The target was a DUF6378 domain-containing protein, with the sequence: MKATEALINAIDIMQDRGKVYGHPSINQGRIAARLSCLLDYPITDCQAALAMVEVKLARITESPSHTDSYIDAIAYLAIAVQLQTEEDELYV

The starting binder was a nanobody, with the sequence: EVQLVESGGGLVQAGGSLRLSCAASGSIFSYKFMGWYRQAPGKQRVVVASILRDGEAFYSNSVKGRFTISRDNAKNTVYLQMNSLKPEDTAVYYCWLHAGGSRQYWGQGTQVTVSS

In silico complex, binder last:
Amino acid sequence: MKATEALINAIDIMQDRGKVYGHPSINQGRIAARLSCLLDYPITDCQAALAMVEVKLARITESPSHTDSYIDAIAYLAIAVQLQTEEDELYV
Amino acid sequence: EVQLVESGGGLVQAGGSLRLSCAASGSIFSYKFMGWYRQAPGKQRVVVASILRDGEAFYSNSVKGRFTISRDNAKNTVYLQMNSLKPEDTAVYYCWLHAGGSRQYWGQGTQVTVSS
């Protein structure tokens, strides 16, 4: 898979998640609220997205040829930067 | 800059009720979520409840069914209705707000004391 194809696939995954889960700030906010309760520690929405990157990196260790895990990690990292920079627009 | 001001704490007998308020002031228009934490003397601060912008609420198991978090988006205020209070609910209650990015804010805290 070319690097540009991986980026295109990550855009497609982000669009599909938007249709199912809604805006990343709301979706990751729900995850952050649940993690905060689980851990007794205030977790931000950006941190929730970064936690998903770590999950995908761990899966890559187990299955290095599974391209979906790489694409998912790219998508979550892009969501993380959008949340950290407080950008509300989903697409260029 | 955002400041959080808690109110409504005090002394109450077991089985009683209190309502806490936390008003956010300053330049904040797009906060992500708010919540309440509590800290008993000598213990770690723990979650009590949190609420998202859309009103979805989450509770620690120790307060489910007794406490209700709510918000007034127009006033940037969150409330904690505490019913059926127990001595174990005695703590300093802190308001917390996630404003986006790395911006998190804590109130100074309000004391809740539940006597037997």

The site comprised a helix bearing Arg30 and Arg34, the stretch from Asp40 to Asp45, and an acidic loop at Glu86 to Asp88. The binder's CDR2 faced the arginines, its framework covered target Asp40 and Pro42, and CDR3 reached target Thr44 and Glu86. Numbering is sequential along each chain and follows no antibody scheme. All structures and outcomes were computed, not measured.

The first candidate changed binder glycine 101, which grazed target Leu83, Gln84 and Glu86, to glutamine. It was predicted to be on par with the running best, the starting design. Gln101 hydrogen bonded to target Gln84 and Thr85, but binder Arg103 lost its salt bridge to Glu86, perhaps cancelling the gain.

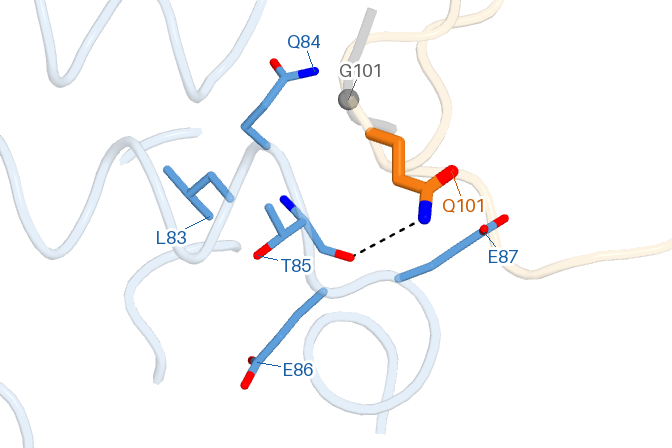
Glycine 101 to glutamine near target Gln84 and Thr85, with the old residue gray, the new orange and the target blue. Only one of the repeated predictions is pictured each time, with dashes for its possible hydrogen bonds; the description keeps to bonds found in a majority of the models.

Binder serine 50 to tyrosine was paired with leucine 52 to asparagine; the serine had skimmed target Ala33, and the leucine lay against Arg30. Our model suggested that the pair hindered recognition. No reliable pose emerged, so contacts could not explain why.

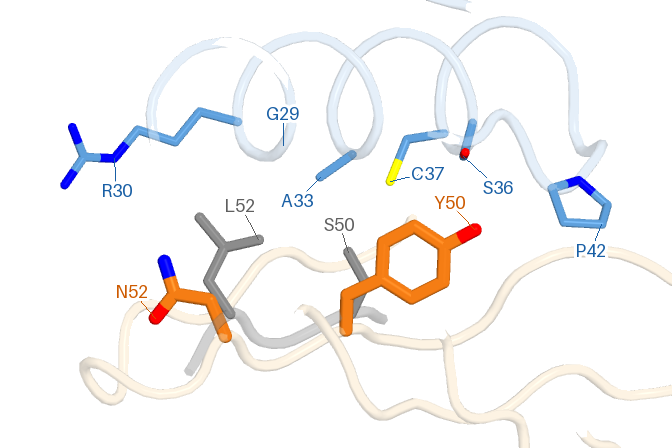
Serine 50 to tyrosine and leucine 52 to asparagine, with target Arg30 and Ala33.

Binder alanine 99, marginally in contact with target Glu86, was changed to valine. The predicted interface was about as good as that of the running best. Valine likewise scarcely reached the target, although binder Phe33 picked up target Thr44.

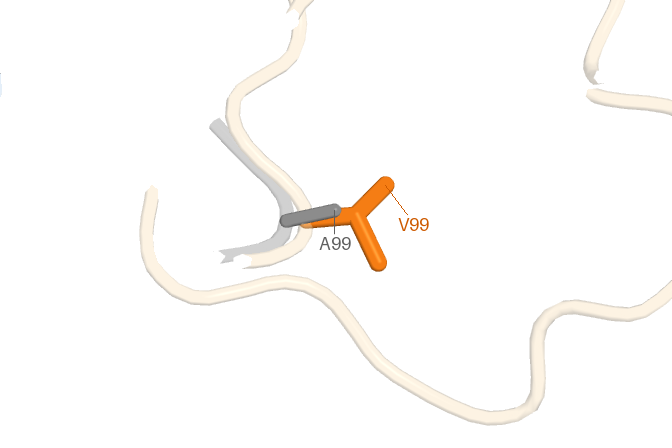
Alanine 99 to valine, with no target residue close enough to draw.

Binder leucine 52, resting on target Arg30, was next changed to phenylalanine. Our model estimated that this diminished binding. The binder could not be placed reliably; possibly the ring was too bulky.

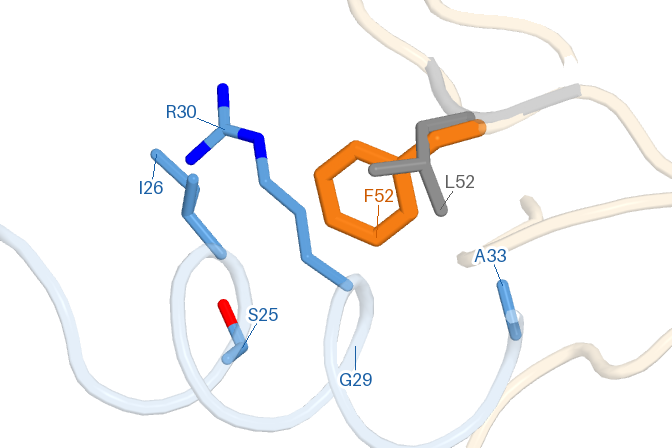
Leucine 52 to phenylalanine, with target Gly29, Arg30 and Ala33.

Binder arginine 53 to proline came with glycine 100 to valine; the arginine had no lasting target contact, and the glycine brushed target Glu86. This was predicted to be a better binder and became the running best. Val100 lay along target Glu86, Glu87 and Asp88, while Pro53 made no steady contact. Binder Lys32 bonded to target Ser25 and replaced binder Arg103 as the salt-bridge partner of Glu86. Added packing or the removal of a positive charge near target Arg30 may have helped, but neither mutation was tested alone.

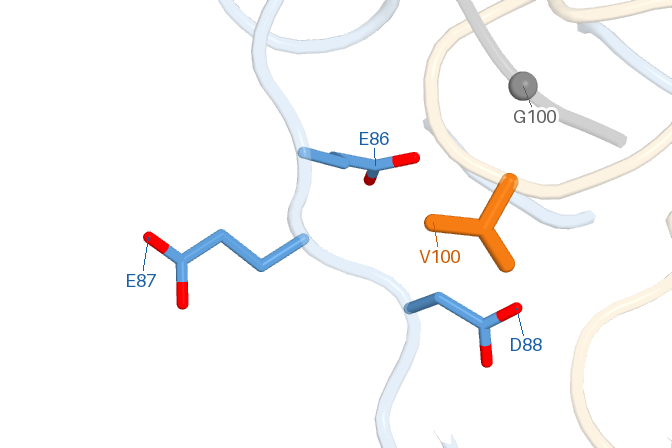
Glycine 100 to valine, with target Glu86, Glu87 and Asp88.

Binder glutamate 56 to aspartate was combined with glycine 101 to asparagine. The glutamate by now bridged target Arg30 and Arg34, and the glycine lightly touched Leu83, Gln84 and Glu86. Our model suggested poorer recognition. Asn101 bonded to the backbone of target Thr85, but Asp56 held only Arg30, probably being too short to span both arginines.

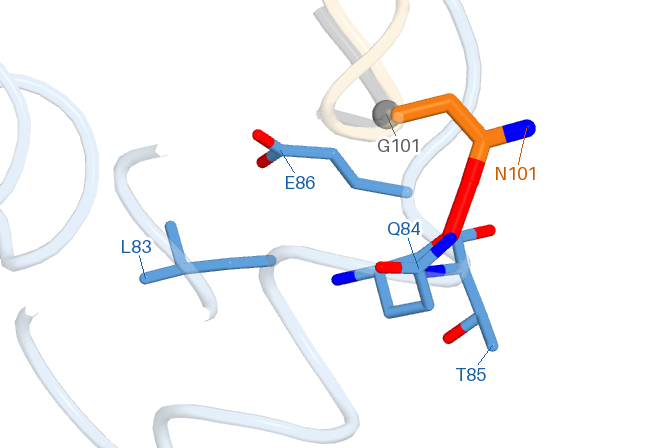
Glycine 101 to asparagine, with target Gln84 and Thr85.

Another candidate changed binder lysine 32 to asparagine and phenylalanine 58 to leucine. The lysine had engaged target Ser25, Asp45 and Glu86, and the ring covered Ala33, Arg34 and Cys37. The predicted interface was far worse than that of the running best. No dependable pose was found; losing the lysine's salt bridges, the aromatic surface or both could have been responsible.

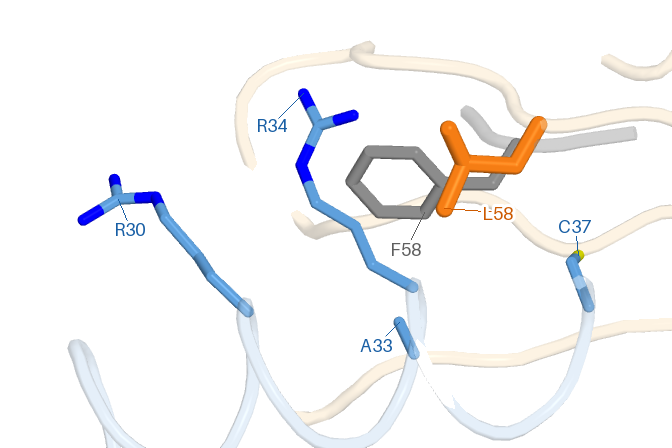
Phenylalanine 58 to leucine, with target Ala33, Arg34 and Cys37.

Binder isoleucine 28, which just reached target Leu90, was changed to threonine. Our model estimated that binding was essentially unchanged, and the mutation was not kept. Thr28 had no stable partner, suggesting a peripheral position.

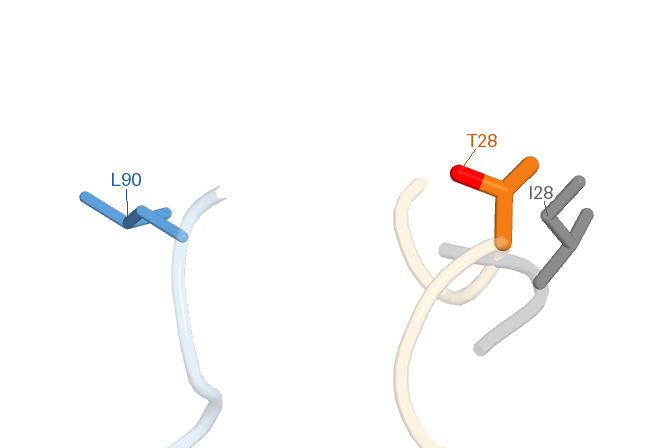
Isoleucine 28 to threonine, with target Leu90.

Binder histidine 98 to glutamine and valine 100 to arginine altered residues lying against target Thr44 and Asp45 and along the acidic loop, respectively. The candidate was predicted to be a poorer binder. Gln98 hydrogen bonded to the side chain of target Asp45 instead of its backbone. Arg100 kept the loop packing and bonded to the backbone of target Glu87, but formed no salt bridge. These contacts did not clearly explain the decline.

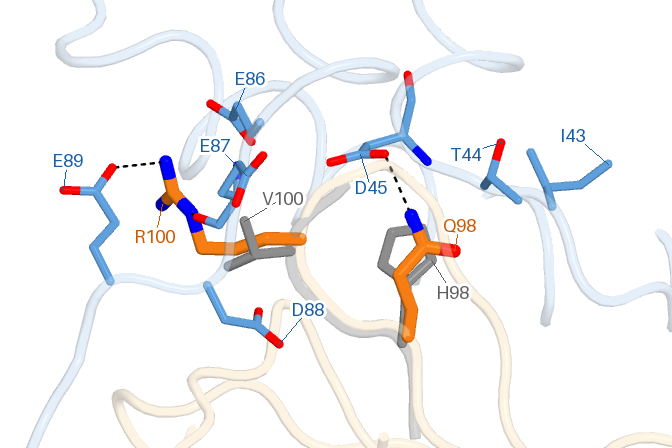
Histidine 98 to glutamine and valine 100 to arginine, with target Asp45 and Glu87.

Binder phenylalanine 33 to histidine accompanied histidine 98 to asparagine. The phenylalanine had covered target Gly29, Ala32 and Ala33, while His98 touched target Thr44 and bonded to the Asp45 backbone. Our model suggested enhanced recognition, and both mutations were carried forward. His33 bonded to the backbone of target Ile43, Asn98 held both backbone and side chain of target Asp45, and binder Trp96 spread onto target Ile43 and Thr44. Together, the smaller polar residues may have allowed a closer fit.

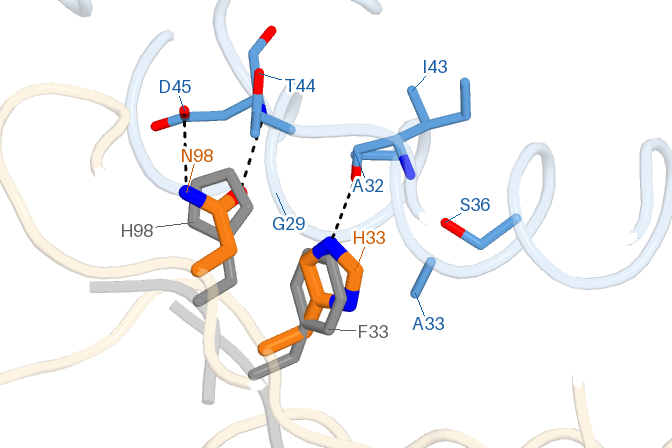
Phenylalanine 33 to histidine and histidine 98 to asparagine, with target Ile43, Thr44 and Asp45.

Binder phenylalanine 29, at the fringe of target Asp88 and Tyr91, was changed to threonine. The predicted interface about equalled that of the running best, which was retained. Thr29 hydrogen bonded to target Asp88, perhaps gaining little because water competes for exposed polar groups.

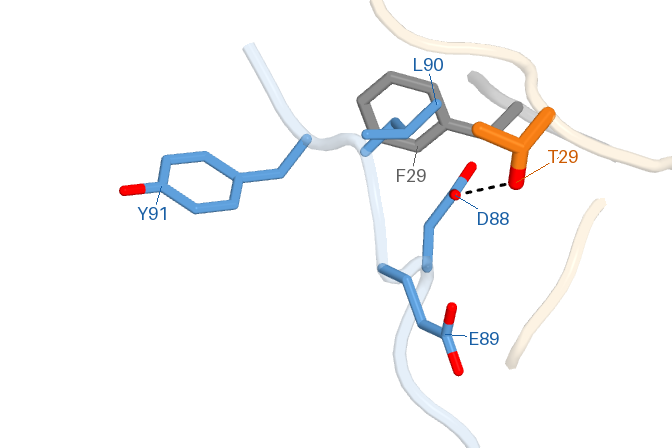
Phenylalanine 29 to threonine, with target Asp88 and Tyr91.

Binder phenylalanine 58 to leucine was then paired with tryptophan 96 to glycine. The former ring had rested on target Ala33 and Arg34, the latter on Pro42, Ile43 and Thr44. Our model estimated greatly diminished binding. No trustworthy pose remained, plausibly because two broad packing surfaces were gone, though their shares could not be separated.

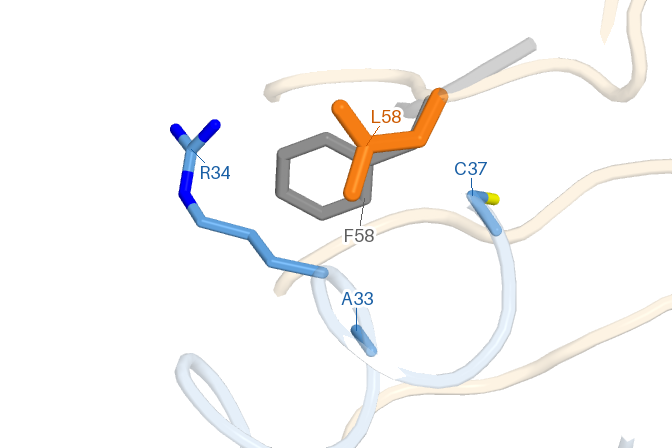
Phenylalanine 58 to leucine, with target Ala33, Arg34 and Cys37.

Binder serine 27 to glycine came with glycine 101 to asparagine. The serine had no regular partner, whereas the glycine's backbone now bonded to target Gln84 and Glu86. This was predicted to be a far poorer binder. Asn101 kept only the Gln84 bond, and binder His33 and Trp96 both lost target Ile43. A side chain at 101 may have disturbed the loop's fit, although glutamine had been tolerated before these backbone bonds formed, and Gly27 may also have contributed.

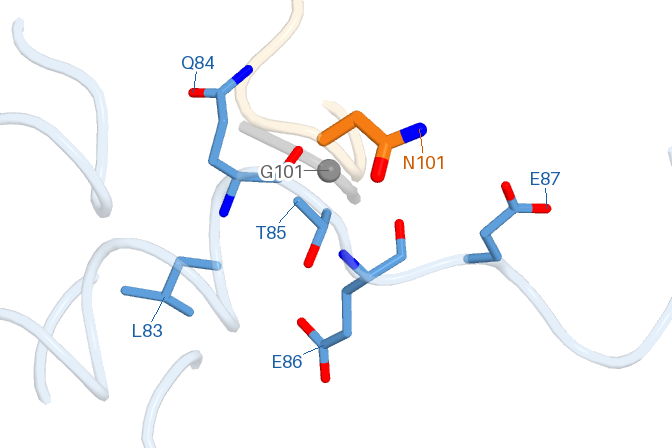
Glycine 101 to asparagine, with target Gln84 and Glu86.

Binder serine 50 to arginine was joined by glutamate 56 to aspartate. The serine had grazed target Ala33 and Cys37, and the glutamate paired with both target arginines. Our model suggested severely hindered recognition. Arg50 bonded to target Ser36 and Ile43, but binder His33 left target Ala32 and Ala33, and Asp56 again missed Arg34. The long arginine may have displaced its neighbour.

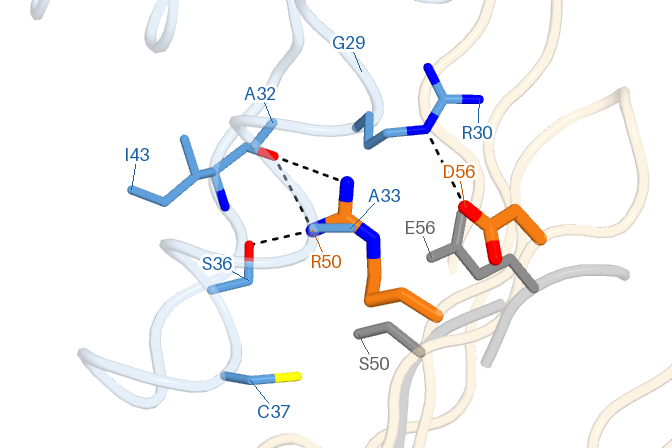
Serine 50 to arginine and glutamate 56 to aspartate, with target Arg30, Ser36 and Ile43.

Binder phenylalanine 58 to lysine and valine 100 to asparagine replaced residues seated on target Ala33 and Arg34 and on the acidic loop, respectively. The predicted interface was worse than that of the running best. Lys58 put a positive charge beside target Arg34, and Asn100 traded packing for a bond to the backbone of target Glu87. Repulsion and lost packing were both plausible causes.

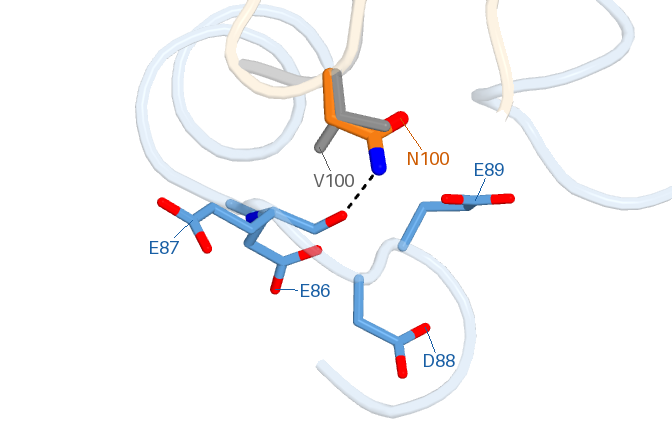
Valine 100 to asparagine, with target Glu86, Glu87 and Asp88.

Binder leucine 52, still against target Arg30, was changed to aspartate. Our model estimated that this boosted binding, and it became the running best. Asp52 stayed against Arg30 without a salt bridge, and binder Glu56 lost its own bridge to that arginine. Binder Ser50 now bonded to the backbone of target Ala33, and binder Phe29 met target Leu90. A small acidic residue probably suited this positive patch; the similarly sized asparagine had been tried only alongside Tyr50.

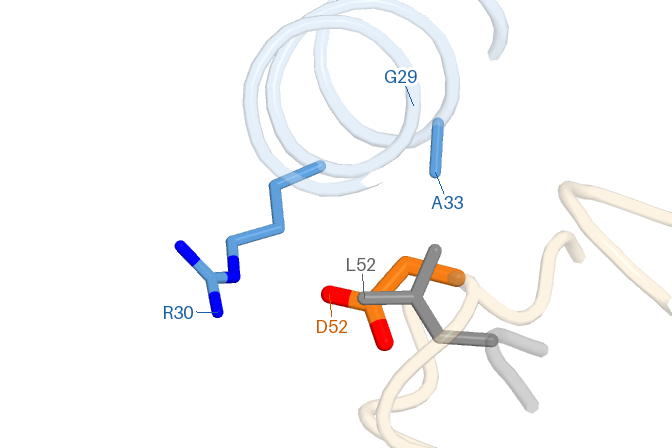
Leucine 52 to aspartate, with target Gly29, Arg30 and Ala33.

The overall best design, predicted to bind far better than the start, carried His33, Asp52, Pro53, Asn98 and Val100: EVQLVESGGGLVQAGGSLRLSCAASGSIFSYKHMGWYRQAPGKQRVVVASIDPDGEAFYSNSVKGRFTISRDNAKNTVYLQMNSLKPEDTAVYYCWLNAVGSRQYWGQGTQVTVSS

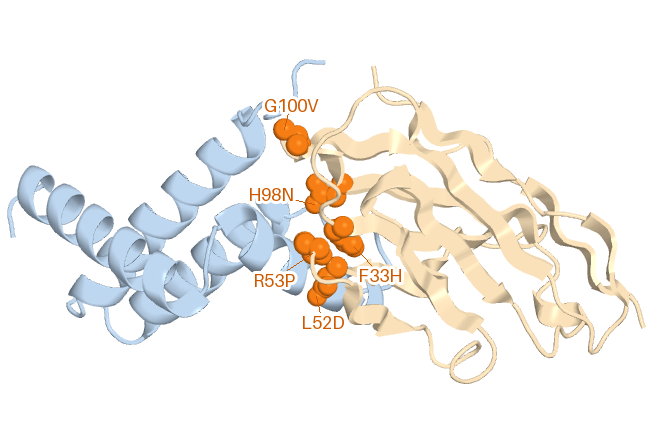
The final complex, with the target pale blue, the binder pale orange and the mutated side chains as orange spheres.

Against this target, the predictions favored acidic binder residues at 52, 54 and 56 facing Arg30 and Arg34, with glutamate supplying reach at 56. They favored an aromatic core, with binder Phe58 on the helix and Tyr37, Trp96 and Trp106 around target Pro42, and compact hydrogen-bonding residues at 33 and 98 for target Ile43 and Asp45. The acidic loop was best met by binder Lys32 for charge, Val100 for packing and Gly101 for backbone bonds. The changes to avoid, mostly inferred from paired mutations, were bulk at binder positions 50 and 52, a shorter acid at 56, a positive charge at 58, arginine or asparagine at 100, asparagine at 101, and loss of Lys32 or of the rings at 58 and 96.